Q: The site includes a tyrosine on a loop beside the helices of the target, a phage gp6-like head-tail connector protein.

The target sequence is: MALITAQELLDENHIDSNDDEIATMNRLISDASALIRGSISDSVTDEQIMDNLPDQYNRAVSALATRLYFSRDLSEGYGIGIQIMINQIRARMWEVLNGKT

The starting nanobody is: QLQLVESGGGLVQAGGSLRLSCTASGFTLSMGWFRQGPGKEREFVASILPSGYLTYYADSVKGRFTISRDNAKNTLYLQMNSLKSEDTAVYYCATGTFLGIFFYSVGGFDYWGKGTRVTVSS

The predicted pose of the binder on its target:
């Protein structure tokens, strides 16, 4: 399973794609990935998370990138649902990276 | 052990410009600038997401200040133009180890530099 693409996320949100929307969504997916990875460690990769938690990671990246797309000021934060997803991924990846599989 | 070191503060005349820098010694996420004026609480100035694409500004600095980052040098910048006496403050660089999703809030950032002083004279 591969990480969600900009085109897939635009389709899921019923947003007509064009070069600008694809470029924007690529950057937001990149930011979402970086923020989630950084909550786990300074060195964990997309590949490591996808090898262990593909469905969970795709849902979290998609939710966060979508939140960034629709609420770019984030004055009210990401919301409790996204935070729960991230906390669960972090806890599981901490077990994997510390050899507790 | 993450260290954030601000530089570039100083004395400047109103209407002038100053560029602040902040070098990080390790991994960073969202980054931001905060400031604390005399007798005031620390307040948000600007923040920037990890890619550098999305930026956020306090209303009091919009159009005058520009935040940017150079991830290859692990350095955050704040270009301050059209400076006013109310911009006088100690400016702090910050980054978060947990999602800095509250980009307007001190609570969204876990690591802080020691600050650099900016004085704007009339």
């Amino acid at each position: 399973m591969a990480l969600i693409t900009a085109q897939e996320l635009l389709d899921e949100n019923h947003i007509d794609s064009n070069d600008d929307e694809i470029a924007t969504m690529n950057r937001l997916i990149s930011d979402a990935s970086a923020l989630i990875r950084g909550s786990i460690s300074d060195s964990v990769t997309d590949e490591q998370i996808m090898d262990n938690l593909p469905d969970q990671y795709n849902r979290a990246v998609s939710a966060l990138a979508t939140r960034l797309y629709f609420s770019r000021d984030l004055s009210e934060g990401y919301g409790i649902g996204i935070q729960i997803m991230i906390n669960q991924i972090r806890a599981r990846m901490w077990e994997v990276l510390n050899g507790k599989t | 052990q993450l260290q954030l070191v601000e530089s570039g503060g100083g004395l400047v005349q109103a209407g002038g410009s100053l560029r602040l820098s902040c070098t990080a010694s390790g991994f960073t996420l969202s980054m931001g600038w905060f400031r604390q004026g005399p007798g005031k609480e620390r307040e948000f100035v600007a923040s920037i997401l990890p890619s550098g694409y999305l930026t956020y500004y306090a209303d009091s600095v919009k159009g005058r200040f520009t935040i940017s980052r150079d991830n290859a040098k692990n350095t955050l910048y704040l270009q301050m133009n059209s400076l006013k006496s109310e911009d006088t403050a100690v400016y702090y660089c910050a980054t978060g180890t947990f999602l800095g999703i509250f980009f307007y809030s001190v609570g969204g950032f876990d690591y802080w530099g020691k600050g650099t002083r900016v004085t704007v004279s009339s």

How do they meet?

A: Every structure and every shift in binding here comes from computation, not measurement. Numbering runs sequentially along each chain, not by an antibody scheme. The binder's CDR1 loop rests F27 and L29 near target G38. Its CDR2 region, from L49 to Y56, lies across the helical face around target L28 and D31. Its CDR3 reaches the target loop running from D73 to that tyrosine, Y78.

Q: Is the mutant with P50T and Y104S predicted to bind less well than the start?

A: Yes, far less well, and it has no reliable pose. Binder P50 had rested against target A34 and L35, while Y104 hydrogen-bonded to the backbone of target D73. Losing proline's rigidity may matter, but the replacements are not separated here. The start remains the working design.

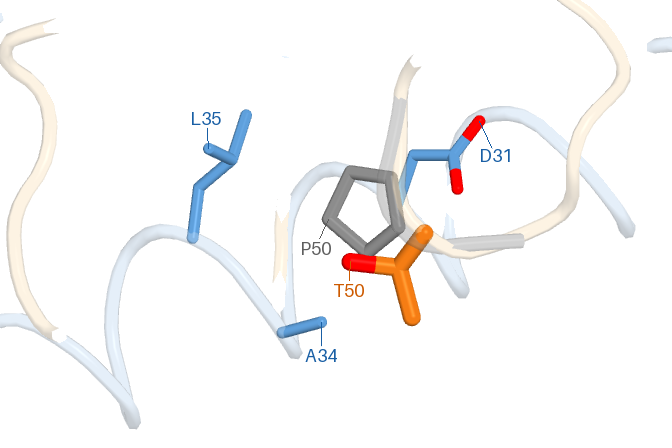
P50T beside target D31, A34 and L35, with the old side chain gray, the new one orange and target residues blue. The close-ups each come from a single predicted structure, whose polar contacts are dashed; only those that persist from model to model count as bonds in the text.

Q: With F102Y, would the binder hold on more firmly?

A: No, it is predicted to hold about as firmly, so F102 stays. The phenylalanine lies against target E76 and G77, and tyrosine keeps only G77. The added hydroxyl seems to find nothing useful there.

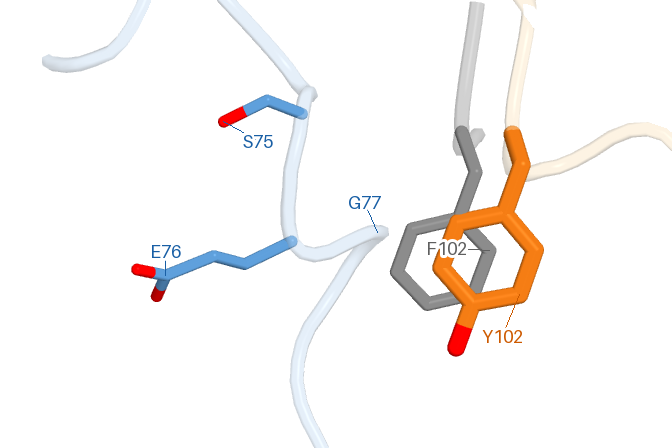
F102Y with target S75, E76 and G77.

Q: What is the likely effect of L49R?

A: A large predicted loss. Binder L49 sits against target D31 and L68, whereas the arginine mutant cannot be placed with confidence. Arginine could in principle pair with the aspartate, but a long, charged side chain probably fits poorly in this partly nonpolar spot.

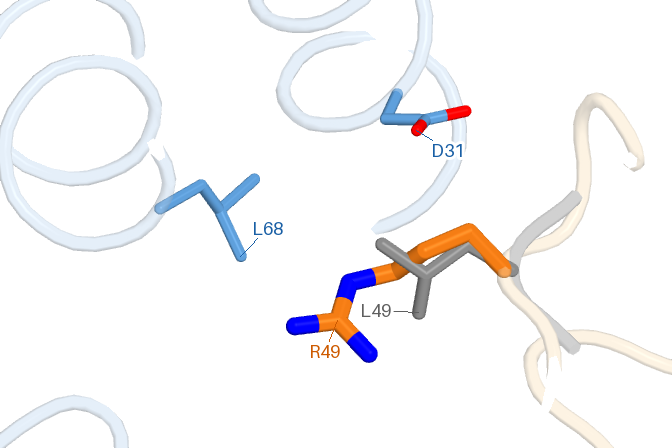
L49R near target D31 and L68.

Q: Do Y104T and G107E together weaken predicted binding?

A: No, they improve it, and both enter the working design. Binder T104 gives up the hydrogen bond to target D73 and only grazes S75, while position 107 has no lasting contact before or after. Binder Y53 gains target L28, but other contacts lapse, so the interface does not clearly explain the gain.

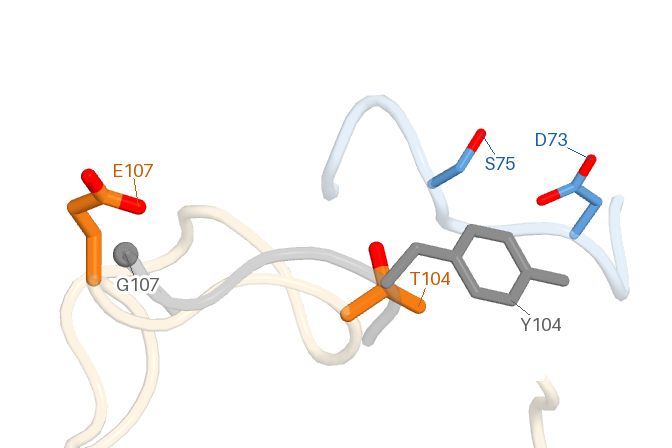
Y104T and G107E with target D73 and S75.

Q: Would L49V with F98Y give a firmer hold?

A: No, the predicted hold is weaker. The shorter binder V49 touches target D31 instead of L68. Binder Y98 keeps target S39 and gains R90, but leaves L35, Y78 and I86. Both positions surrender nonpolar contact, so either could be responsible.

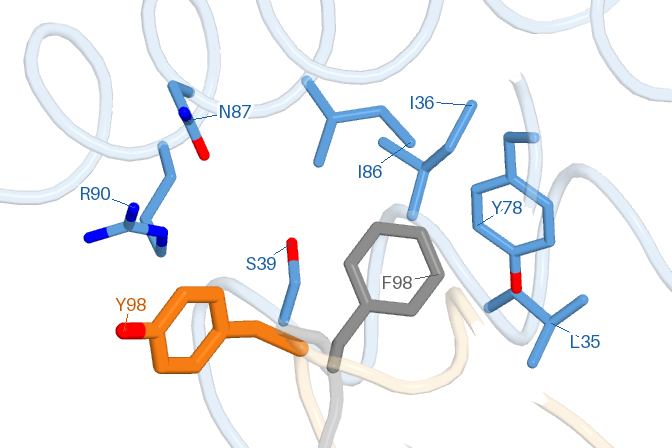
F98Y among target L35, S39, Y78, I86 and R90.

Q: What is S30V likely to do?

A: Binding is predicted to improve, and V30 is carried forward. Serine and valine both just brush target L35, while binder L49 regains target D31. Valine may suit the nearby leucine or steady the binder's loop, though the contacts say little.

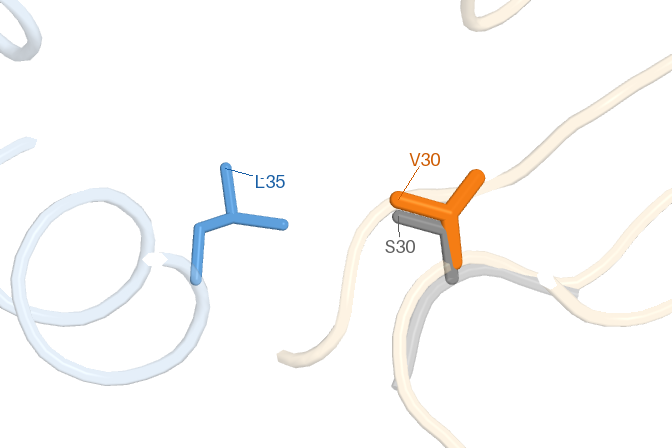
S30V next to target L35.

Q: Is the I101G mutant expected to bind less well than the working design?

A: No, it is expected to bind better, and G101 is kept. Binder I101 had leaned on target Y78, while glycine only skims L74, G77 and Y78. However, the backbones of binder F98 and L99 now hydrogen-bond to target Y78 and Q83, respectively, and binder Y56 meets target R72. Removing the side chain plausibly lets CDR3 settle closer.

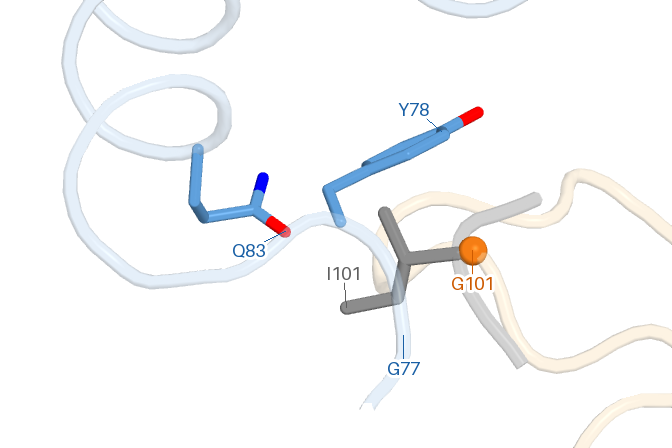
I101G with target G77, Y78 and Q83.

Q: Would G101F tighten the grip?

A: No, it loosens the predicted grip. Of glycine's light contacts, the ring keeps only target L74. The hydrogen bonds from binder L99 to target Q83 and from binder Y53 to target T24 disappear, suggesting that the bulk disturbs the fit.

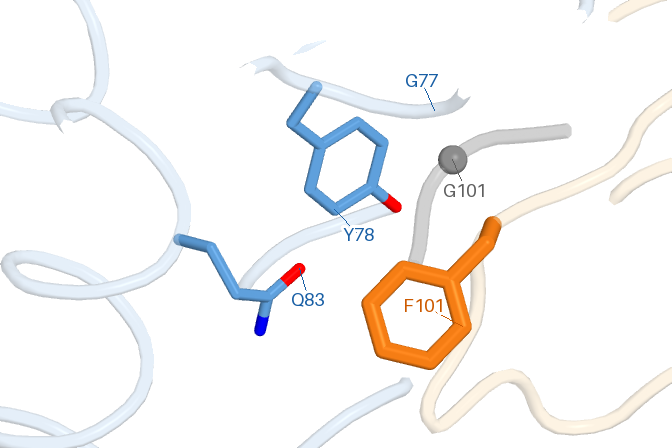
G101F beside target G77, Y78 and Q83.

Q: And the likely effect of G101L?

A: A loss in computed binding, so glycine stays. Leucine makes fuller contact than glycine, against target L64 and Y78, but binder L99 loses target S39 and its bond to Q83. Packing at one position apparently comes at its neighbors' expense.

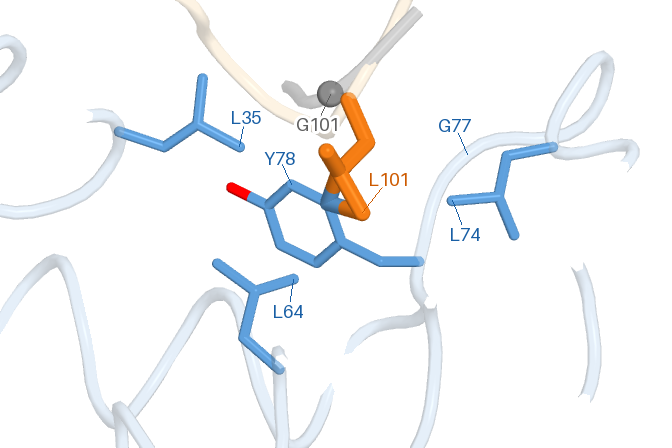
G101L among target L35, L64, L74, G77 and Y78.

Q: Does the mutant with L49F and L54P bind less well in the predictions?

A: No, it is predicted to bind better and becomes the working design. Binder F49 keeps target D31 and L68 and adds L35 and L74. Binder L54 had contacted target L28, L68 and R72, whereas proline merely grazes L28 and D31. The backbone of binder S51 also gains a hydrogen bond to target R27, although binder Y53 loses its bond to T24. A ring filling the space among target leucines is an appealing explanation, but this pair cannot assign the credit.

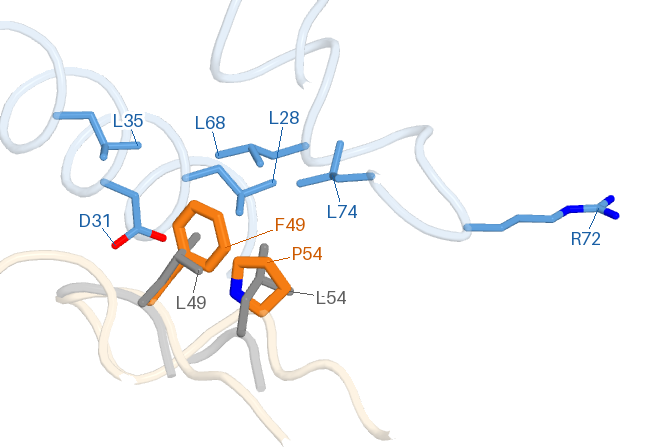
L49F and L54P with target L28, D31, L35, L68, R72 and L74.

Q: Would the binder hold more firmly with F27N?

A: No, the modelled hold is about the same, and F27 stays. The binder's ring lies against target G38 and D42, while asparagine hardly reaches D42. That packing appears to contribute little.

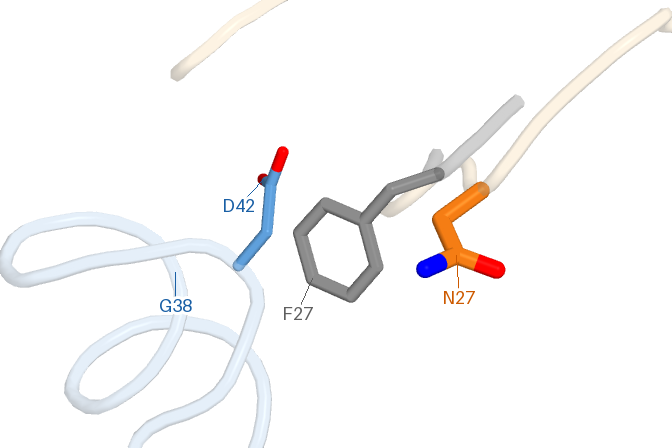
F27N near target G38 and D42.

Q: What is G101F likely to do with F49 and P54 in place?

A: It again lowers predicted binding. Binder G101 now shares a backbone-to-backbone hydrogen bond with target Y78. Phenylalanine trades this for glancing contact with target L74, G77 and Y78, and binder G100 loses its bond to target Q83. The ring probably keeps the backbones apart.

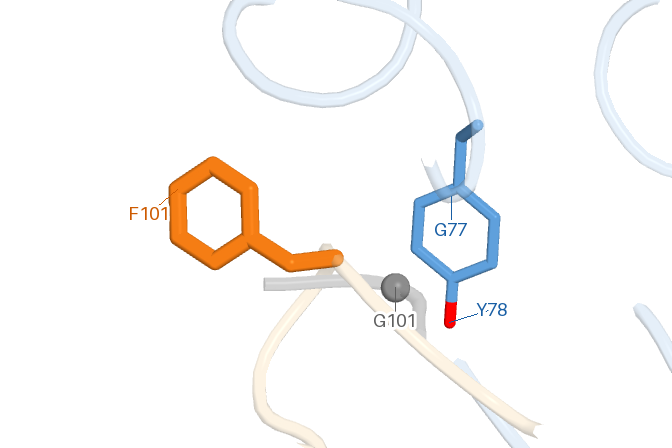
G101F with target G77 and Y78.

Q: Are P54M and L99F together expected to reduce binding?

A: Yes, predicted binding falls. Binder M54 meets target L28 more fully than proline does, but binder S51 loses its bond to target R27. Binder F99 keeps target S39, leaves R90 and moves its backbone hydrogen bond from Y78 to Q83. Either larger side chain might be shifting its loop.

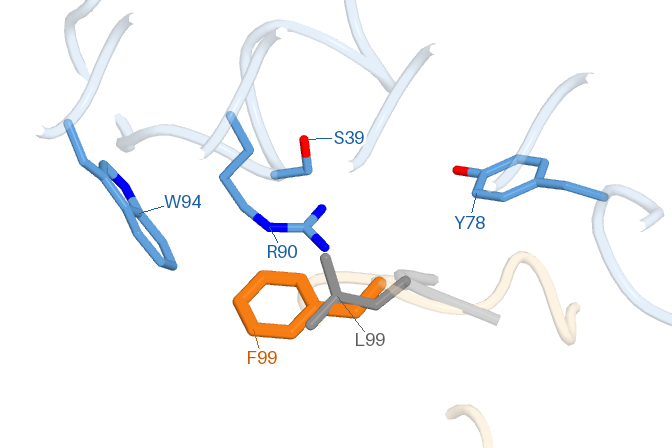
L99F among target S39, Y78, R90 and W94.

Q: Would Y53T make for a firmer hold?

A: No, a far weaker one is predicted. Binder Y53 spreads across target T24, R27 and L28. Threonine offers a hydrogen bond to R27 instead, while binder S51 loses its own bond to that arginine. A small polar group seemingly cannot replace a broad ring against this helix.

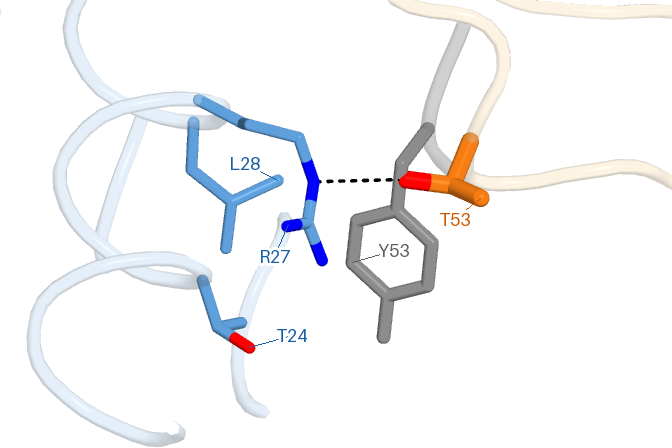
Y53T with target T24, R27 and L28.

Q: What should G100D do?

A: Likely nothing much to predicted binding, so G100 stays. The glycine's backbone bonds to target Q83, whereas the aspartate's bonds to the backbone of target Y78, taking over from binder G101. The loop appears able to exchange bonding partners at little cost.

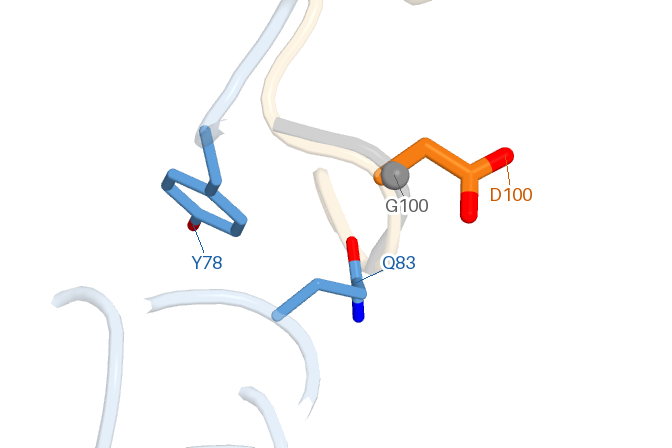
G100D near target Y78 and Q83.

Q: Is the S51G mutant predicted to bind less well?

A: Yes, by a wide margin. Binder S51 hydrogen-bonds to target D31 through its hydroxyl, and to R27 and D31 through its backbone. Glycine keeps no stable contact, even through the backbone. The hydroxyl, a good partner for a carboxylate, probably anchors this part of CDR2, and glycine's flexibility may add to the loss.

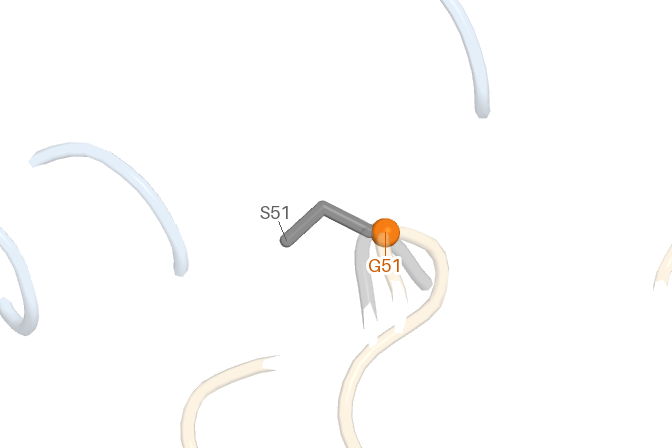
S51G, with the old binder laid onto the new pose and no target residue close enough to draw.

Q: Would P54W grip the target more tightly?

A: No, much less tightly in the predictions. Where proline only grazes target L28 and D31, tryptophan presses against L28 and L68. Yet binder S51 loses target R27, and binder L29 loses target L35. The large ring may lever its neighbors out of place.

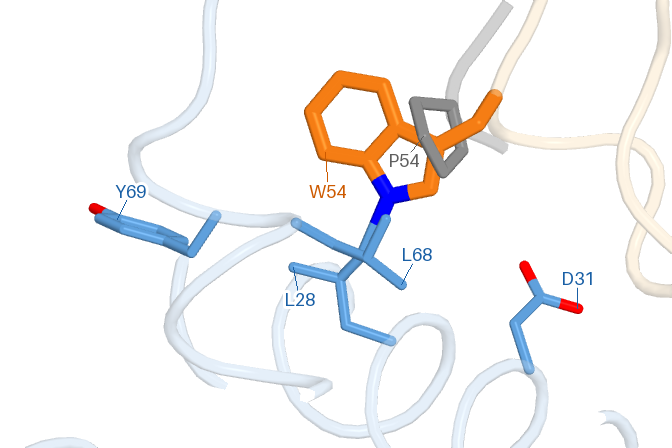
P54W beside target L28, D31, L68 and Y69.

Q: What is the likely effect of L29R with F49L?

A: A predicted loss, so neither is kept. Binder R29 forms a salt bridge with target D42 but abandons the leucine's contacts with A34, L35 and G38. Binder L49 keeps target D31 and L68 but no longer reaches L35 and L74. The charge pair apparently fails to repay the lost packing, though neither replacement can be blamed alone.

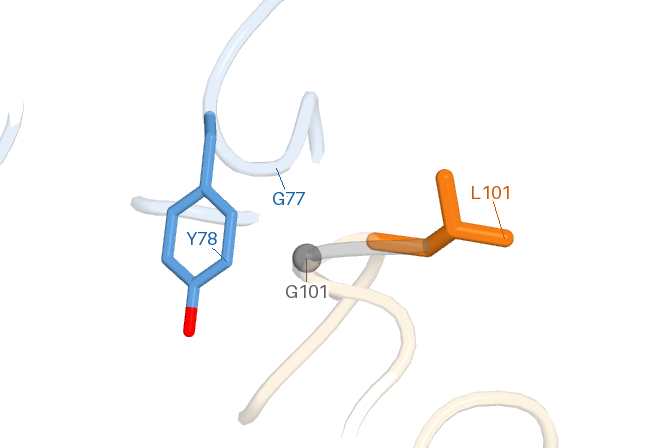
G101L with target G77 and Y78.

Q: That accounts for the pair, but how does G101L alone compare with the same working design?

A: It is predicted to bind less well. Its backbone bonds to target G77 instead of Y78, binder L99 loses target S39, and binder G100 loses its bond to target Q83. Bulk again seems to displace the loop.

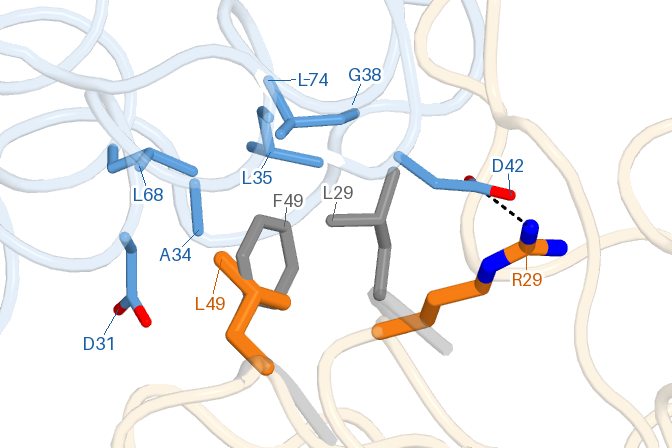
F49L and L29R with target D31, A34, L35, G38, D42, L68 and L74.

Q: Which design ranks highest overall?

A: The one carrying S30V, L49F, L54P, I101G, Y104T and G107E. It is predicted to bind far better than the start, with a confidently modelled interface.

Its sequence is: QLQLVESGGGLVQAGGSLRLSCTASGFTLVMGWFRQGPGKEREFVASIFPSGYPTYYADSVKGRFTISRDNAKNTLYLQMNSLKSEDTAVYYCATGTFLGGFFTSVEGFDYWGKGTRVTVSS

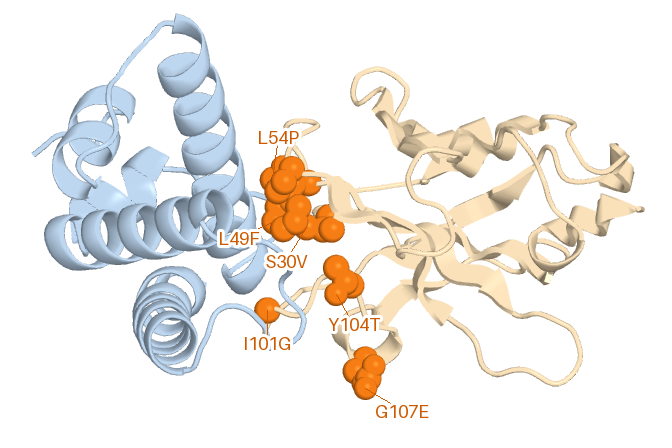
The whole final complex, with the target pale blue, the binder pale orange and side chains that differ from the start as orange spheres.

Q: So what does this target want from a binder?

A: On the helical face, the predictions favor a serine at binder position 51 to hydrogen-bond with target D31, and a broad ring at 53 across target T24, R27 and L28. They favor phenylalanine at binder 49, among target L35, L68 and L74, in combination with a compact proline at 54, and valine over serine at 30. In CDR3, they favor glycine at 101, with the binder's backbone bonding to target Y78 and Q83 and nonpolar side chains on either side.

They disfavor arginine at binder 49, glycine at 51, threonine at 53, tryptophan at 54 and bulky side chains at 101, while positions 27, 100 and 102 tolerate the replacements tried. A new side-chain contact seems worth little when it costs neighboring residues their hydrogen bonds.